Substitutions in a nanobody against a class IV adenylate cyclase

A threonine in one strand of the class IV adenylate cyclase from a Spirochaetota bacterium offers a binder both a hydrogen-bond partner and a small surface to rest against. It shares the site with nonpolar side chains, several glutamates and a few arginines. All structures and outcomes described here are computed, and none has been tested in the laboratory.

The target sequence is: MLEVEIKSRCSDLDGVKKTIVESGGTFISTEVEEDWYFNHPGRDFGKTDEALRIRKVNDMVFCTYKGPKLGGKTKTRFEKEVQIHDAVAMQEILQKLGFILYGTVQKKRDVYLLNEVTICCDDVKGLGTFVELEMISNNKEEAEKRLFALAEKLGLSDFITTSYLEMVKGE

The starting nanobody is: DVQLQESGGGLVQAGGSLRLSCAASGSFHRFYAVGWWRQAPGKEREFVARILRNGAKDLADSVKGRFTISIDSAENTLALQMNRLKPEDTAVYYCFALRRGEYWGQGTQVTVSS

Numbering runs sequentially along each chain and follows no antibody scheme. The starting nanobody serves as the current lead until a variant improves on it.

With phenylalanine in place of Tyr32 in CDR1, the nanobody is predicted to bind more weakly. The tyrosine lies against the target's Val111 and Thr118. Only a hydroxyl is removed, which suggests that this group matters, but the variant cannot be placed reliably enough to show why.

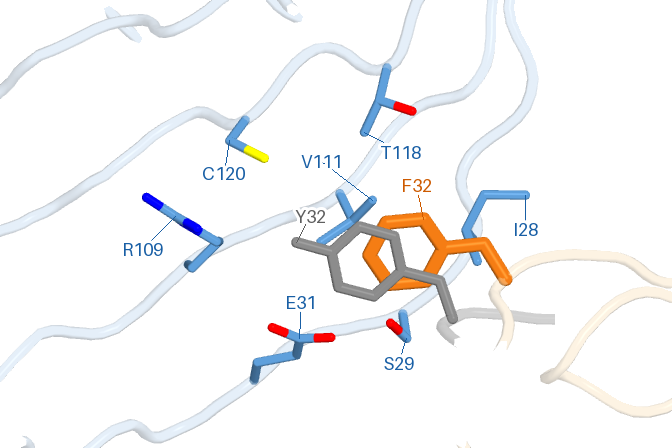
Phenylalanine (orange, new) in place of Tyr32 (gray, old), with target residues including Val111 and Thr118 in blue. Dashes in these pictures mark polar contacts in a single prediction; the description keeps to bonds found in a majority of the models.

Tryptophan in place of Leu52 and lysine in place of Arg53 in CDR2, with serine in place of Arg100 in CDR3, weaken predicted binding. In the current lead, Leu52 meets the target's Ile28, Arg53 pairs with its Glu31, and Arg100 forms salt bridges with its Glu3, Glu5 and Glu134. The variant's position is uncertain, and no single substitution can be blamed.

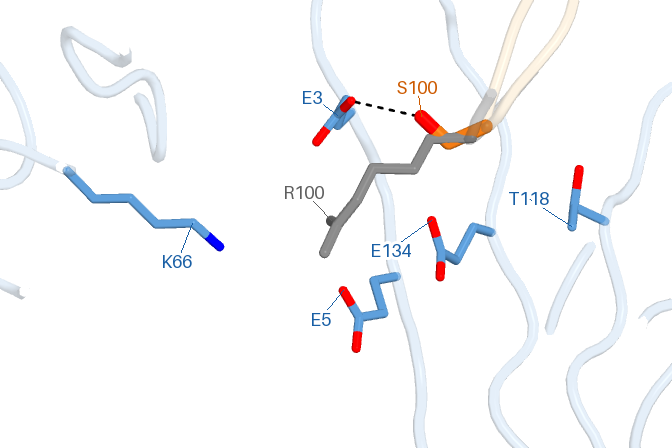
Serine in place of Arg100, with the target's Glu3, Glu5, Lys66 and Glu134.

A variant with asparagine in place of both Tyr32 and Arg53, and glutamine in place of Arg99 in CDR3, is predicted to bind far more weakly. It gives up an aromatic ring and the charges that pair with the target's Glu31, Glu79 and Glu81. These losses may add up, although no dependable model of the complex emerges.

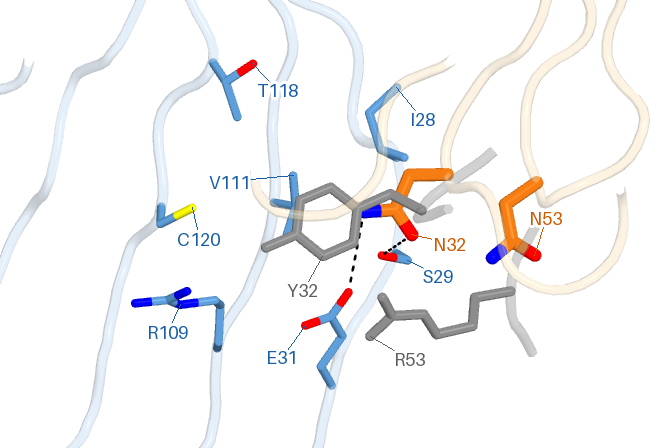
Asparagine in place of Tyr32 and Arg53, with the target's Glu31, Val111 and Thr118.

Phenylalanine in place of Tyr32, together with glycine in place of Arg99, lowers the expected affinity. Glycine cannot reproduce the arginine's salt bridges, but the binding geometry is again unresolved. Since the phenylalanine is unfavorable alone, the variant says little about position 99.

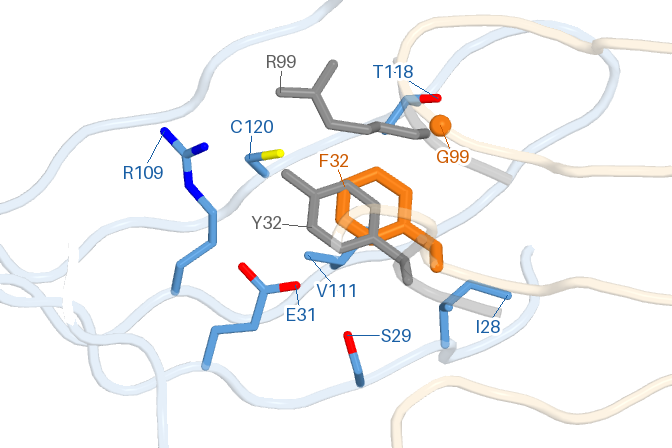
Phenylalanine in place of Tyr32 and glycine in place of Arg99, with the target's Arg109, Val111 and Thr118.

Serine in place of Asn54 in CDR2 gives a nanobody predicted to bind more tightly, which becomes the current lead. The asparagine only grazes the target's Asn58, and the smaller serine makes no lasting contact, so the contacts leave the gain unexplained.

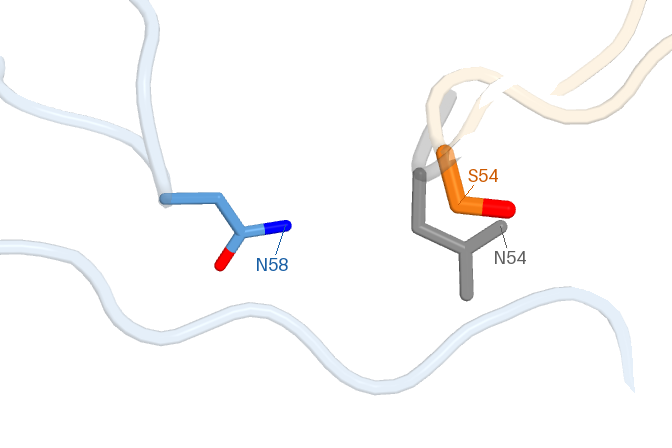
Serine in place of Asn54, with the target's Asn58.

Phenylalanine in place of His29 in CDR1 and isoleucine in place of Glu102 in CDR3 tighten predicted binding, and both are kept. Position 29 still rests on the target's Met60, and position 102 on its Leu113 and Glu116. Both side chains are now nonpolar, and a negative charge beside Glu116 is gone; either substitution could be responsible. The binder's Arg30 also regains contact with target Phe62, and its Gly101 backbone a hydrogen bond to Thr118.

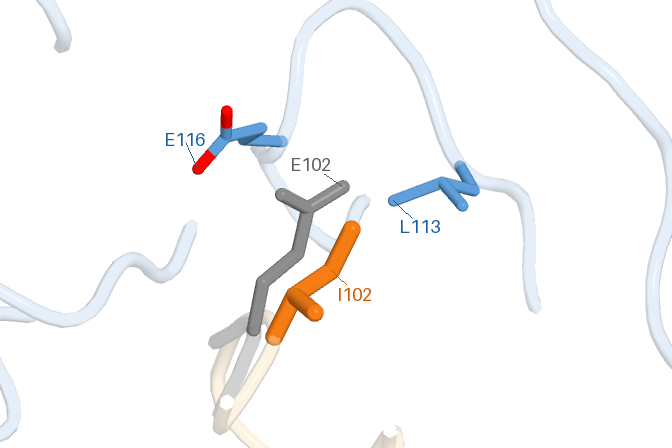
Isoleucine in place of Glu102, with the target's Leu113 and Glu116.

Isoleucine in place of Leu98 in CDR3 leaves predicted binding about the same. Leucine sits against the target's Ile28 and Leu113, whereas its isomer only brushes these and Thr118. The nonpolar patch seems to tolerate either shape, and the current lead keeps leucine.

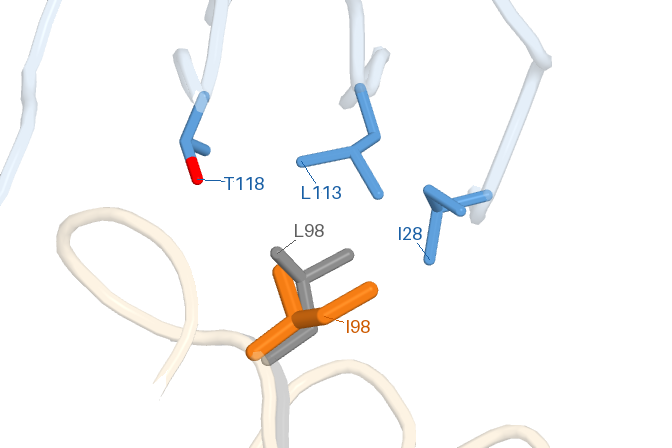
Isoleucine in place of Leu98, with the target's Ile28, Leu113 and Thr118.

With isoleucine in place of Arg100, the variant is predicted to bind more weakly. It still touches the target's Glu3 and Glu134 and adds a backbone hydrogen bond to Thr118, but forfeits salt bridges to Glu3, Glu5, Glu79 and Glu134. The regained contacts of binder Arg30 and Gly101 also disappear. A pure hydrocarbon probably suits this acidic cluster poorly.

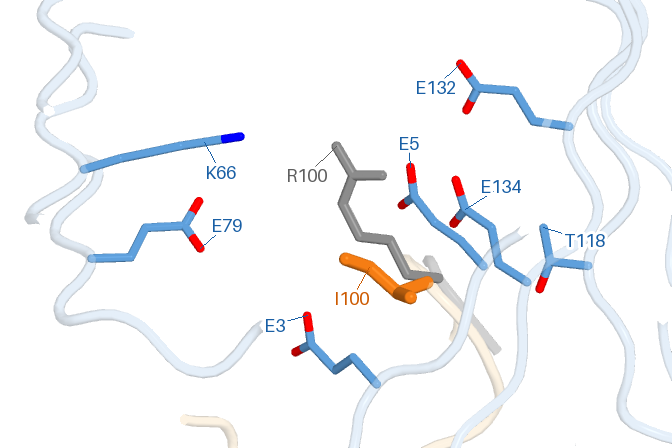
Isoleucine in place of Arg100, with the target's Glu3, Glu5, Glu79 and Glu134.

Histidine in place of Arg100 is predicted to make the nanobody bind more tightly, and is carried forward. It keeps contact with the target's Glu3 and Glu134, hydrogen-bonds to Glu134, and pairs backbone to backbone with Met135. The arginine's salt bridges go, as does its charge near target Lys66. Elsewhere, binder Tyr32 settles against Thr118, while Arg99 loses its bridge to target Glu79. A compact hydrogen-bonding ring apparently serves better here than a long, charged chain.

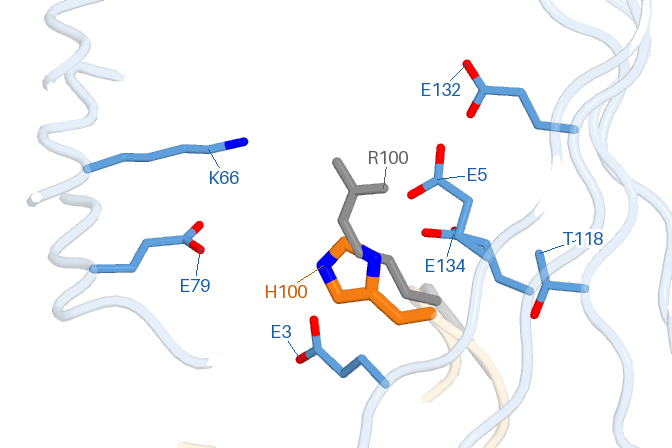
Histidine in place of Arg100, with the target's Glu3, Lys66 and Glu134.

Valine in place of Leu52 and threonine in place of Asp58, both in CDR2, raise the predicted affinity and enter the current lead. Valine touches the target's Ser29 as well as Ile28, and the binder's Arg50 now reaches Ile28, perhaps because the shorter side chain leaves room. Position 58 has no persistent contact before or after, though an indirect contribution remains possible.

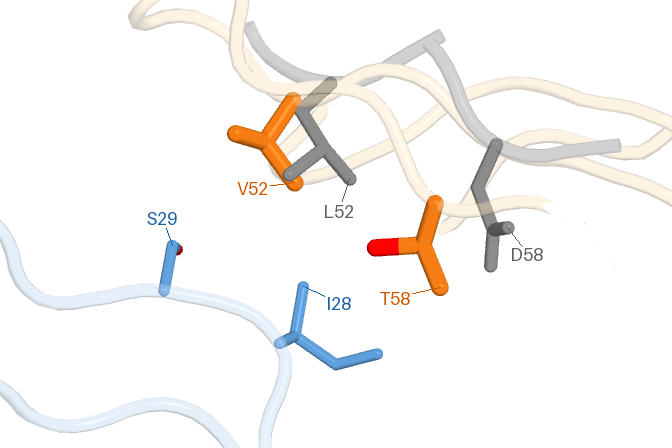
Valine in place of Leu52 and threonine in place of Asp58, with the target's Ile28 and Ser29.

Leucine in place of Ile102 makes no appreciable difference to predicted binding. Both isomers lie against the target's Leu113 and Glu116, so the branching seems unimportant. Isoleucine stays.

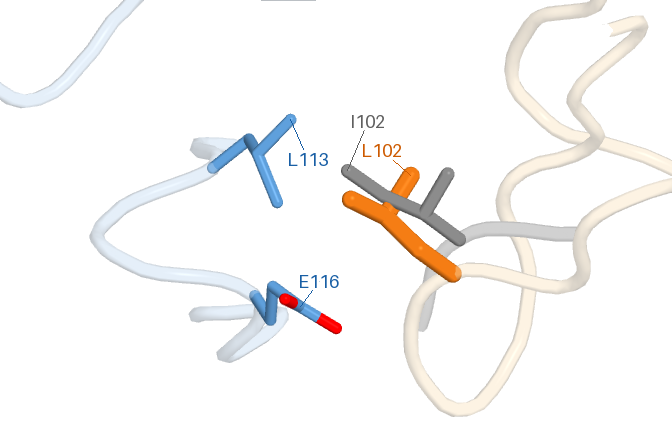
Leucine in place of Ile102, with the target's Leu113 and Glu116.

A variant with isoleucine in place of Arg50 in CDR2 and asparagine in place of Leu98 is predicted to bind far more weakly. Asparagine trades packing against the target's Ile28 and Leu113 for a hydrogen bond to Thr118. The new isoleucine scarcely reaches Ile28, and binder Val52 parts from target Ser29. Both substitutions loosen the cover over Ile28, a likely cause of the decline, but their shares cannot be separated.

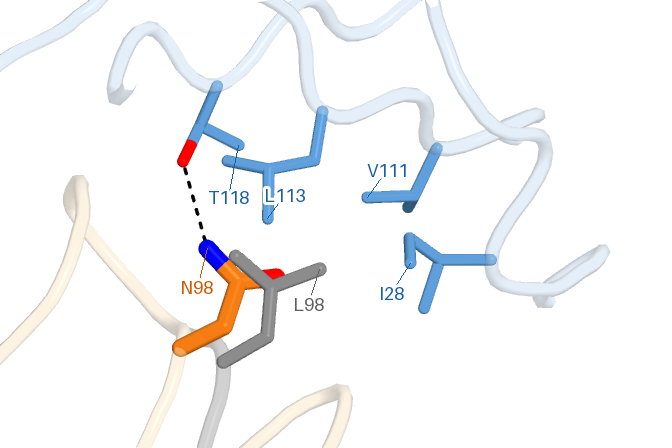
Asparagine in place of Leu98, with the target's Ile28, Leu113 and Thr118.

With threonine in place of Ile102, the nanobody is expected to bind about as tightly as the current lead. Threonine keeps the contact with target Leu113 and drops that with Glu116, which therefore looks dispensable. The substitution is not adopted.

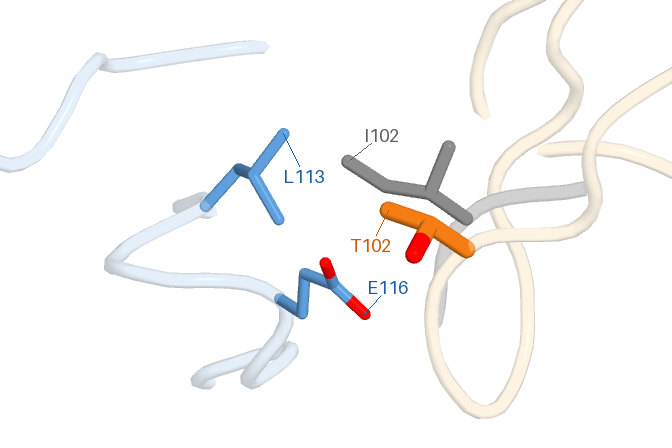
Threonine in place of Ile102, with the target's Leu113 and Glu116.

Tyrosine in place of Arg99, methionine in place of Ile102 and tryptophan in place of Tyr103, all in CDR3, yield weaker predicted binding. The new tyrosine hydrogen-bonds to the target's Glu79 and removes a positive charge near its Arg53, Arg55 and Arg109, but loses the salt bridge to Glu81 and a backbone hydrogen bond to Thr118. Binder His100 also loses its bond to Met135. Methionine and tryptophan keep their predecessors' partners, which points to position 99 without isolating it.

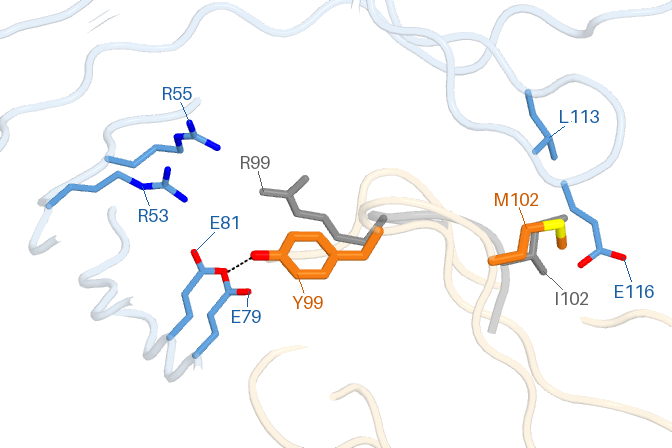
Tyrosine in place of Arg99 and methionine in place of Ile102, with the target's Glu79, Glu81, Leu113 and Glu116.

Valine in place of Tyr103 leaves the computed affinity essentially unchanged. The tyrosine ring leans on the target's Ile136, which valine hardly reaches, so this packing probably contributes little. Tyrosine is retained.

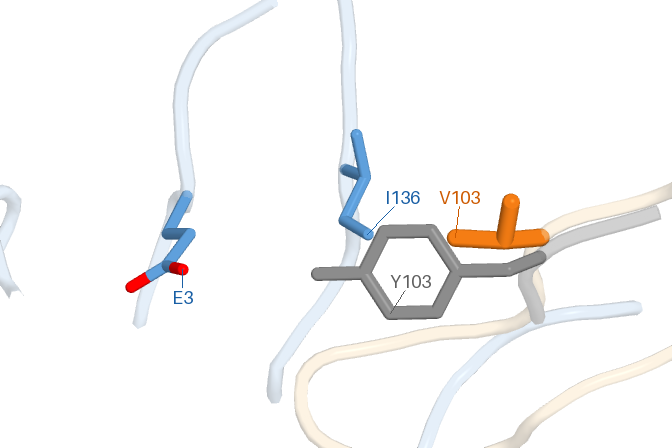
Valine in place of Tyr103, with the target's Glu3 and Ile136.

With leucine in place of Phe28 in CDR1, threonine in place of Val52 and isoleucine in place of Leu98, the variant is predicted to bind more tightly and becomes the current lead. Binder position 28 has no stable contact in either form. Threonine only skims the target's Ile28 and Ser29, isoleucine preserves the packing against Ile28 and Leu113, and the backbone bond from binder His100 to Met135 is lost. These contacts do not account for the improvement.

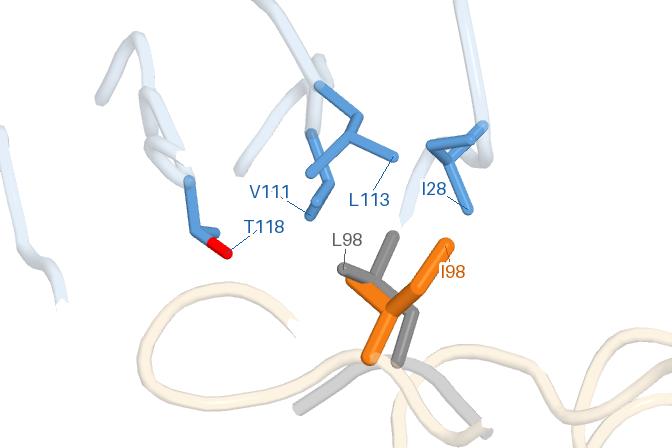
Isoleucine in place of Leu98, with the target's Ile28, Val111, Leu113 and Thr118.

This variant is the best overall and is predicted to bind far more tightly than the starting nanobody. Its new residues are Leu28, Phe29, Thr52, Ser54, Thr58, Ile98, His100 and Ile102.

Its sequence is: DVQLQESGGGLVQAGGSLRLSCAASGSLFRFYAVGWWRQAPGKEREFVARITRSGAKTLADSVKGRFTISIDSAENTLALQMNRLKPEDTAVYYCFAIRHGIYWGQGTQVTVSS

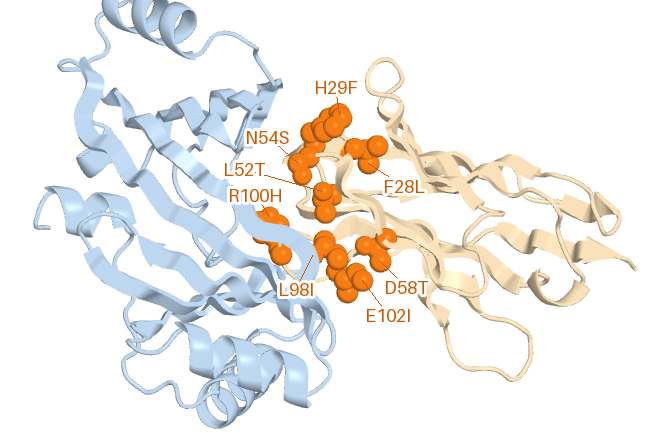
The whole final complex, with the target pale blue, the binder pale orange and the side chains that differ from the start as orange spheres.

The predictions favor a binder that covers the target's nonpolar strand residues and meets the neighboring polar groups with hydrogen bonds. Binder position 32 calls for tyrosine, which in the final model lies against the target's Glu31, Arg109, Val111, Thr118 and Cys120 and hydrogen-bonds to Arg109. Position 98 takes leucine or isoleucine over target Ile28 and Leu113, with binder Arg50 also covering Ile28. The binder's Phe29 and Arg53 rest on target Met60, and that arginine pairs with Glu31, although neither position is tested alone.

In CDR3, histidine is the preferred residue among those tried at position 100, beside the target's Glu3 and Glu134, while the backbones of Arg99 and Gly101 bond to target Thr118. Position 102 accepts isoleucine, leucine or threonine, and position 103 tyrosine or valine. The predictions argue against removing the hydroxyl of Tyr32 or placing a hydrocarbon side chain at position 100. On the less direct evidence of combined substitutions, they also discourage a polar residue at position 98 and the loss of the binder's arginines at positions 50, 53 and 99.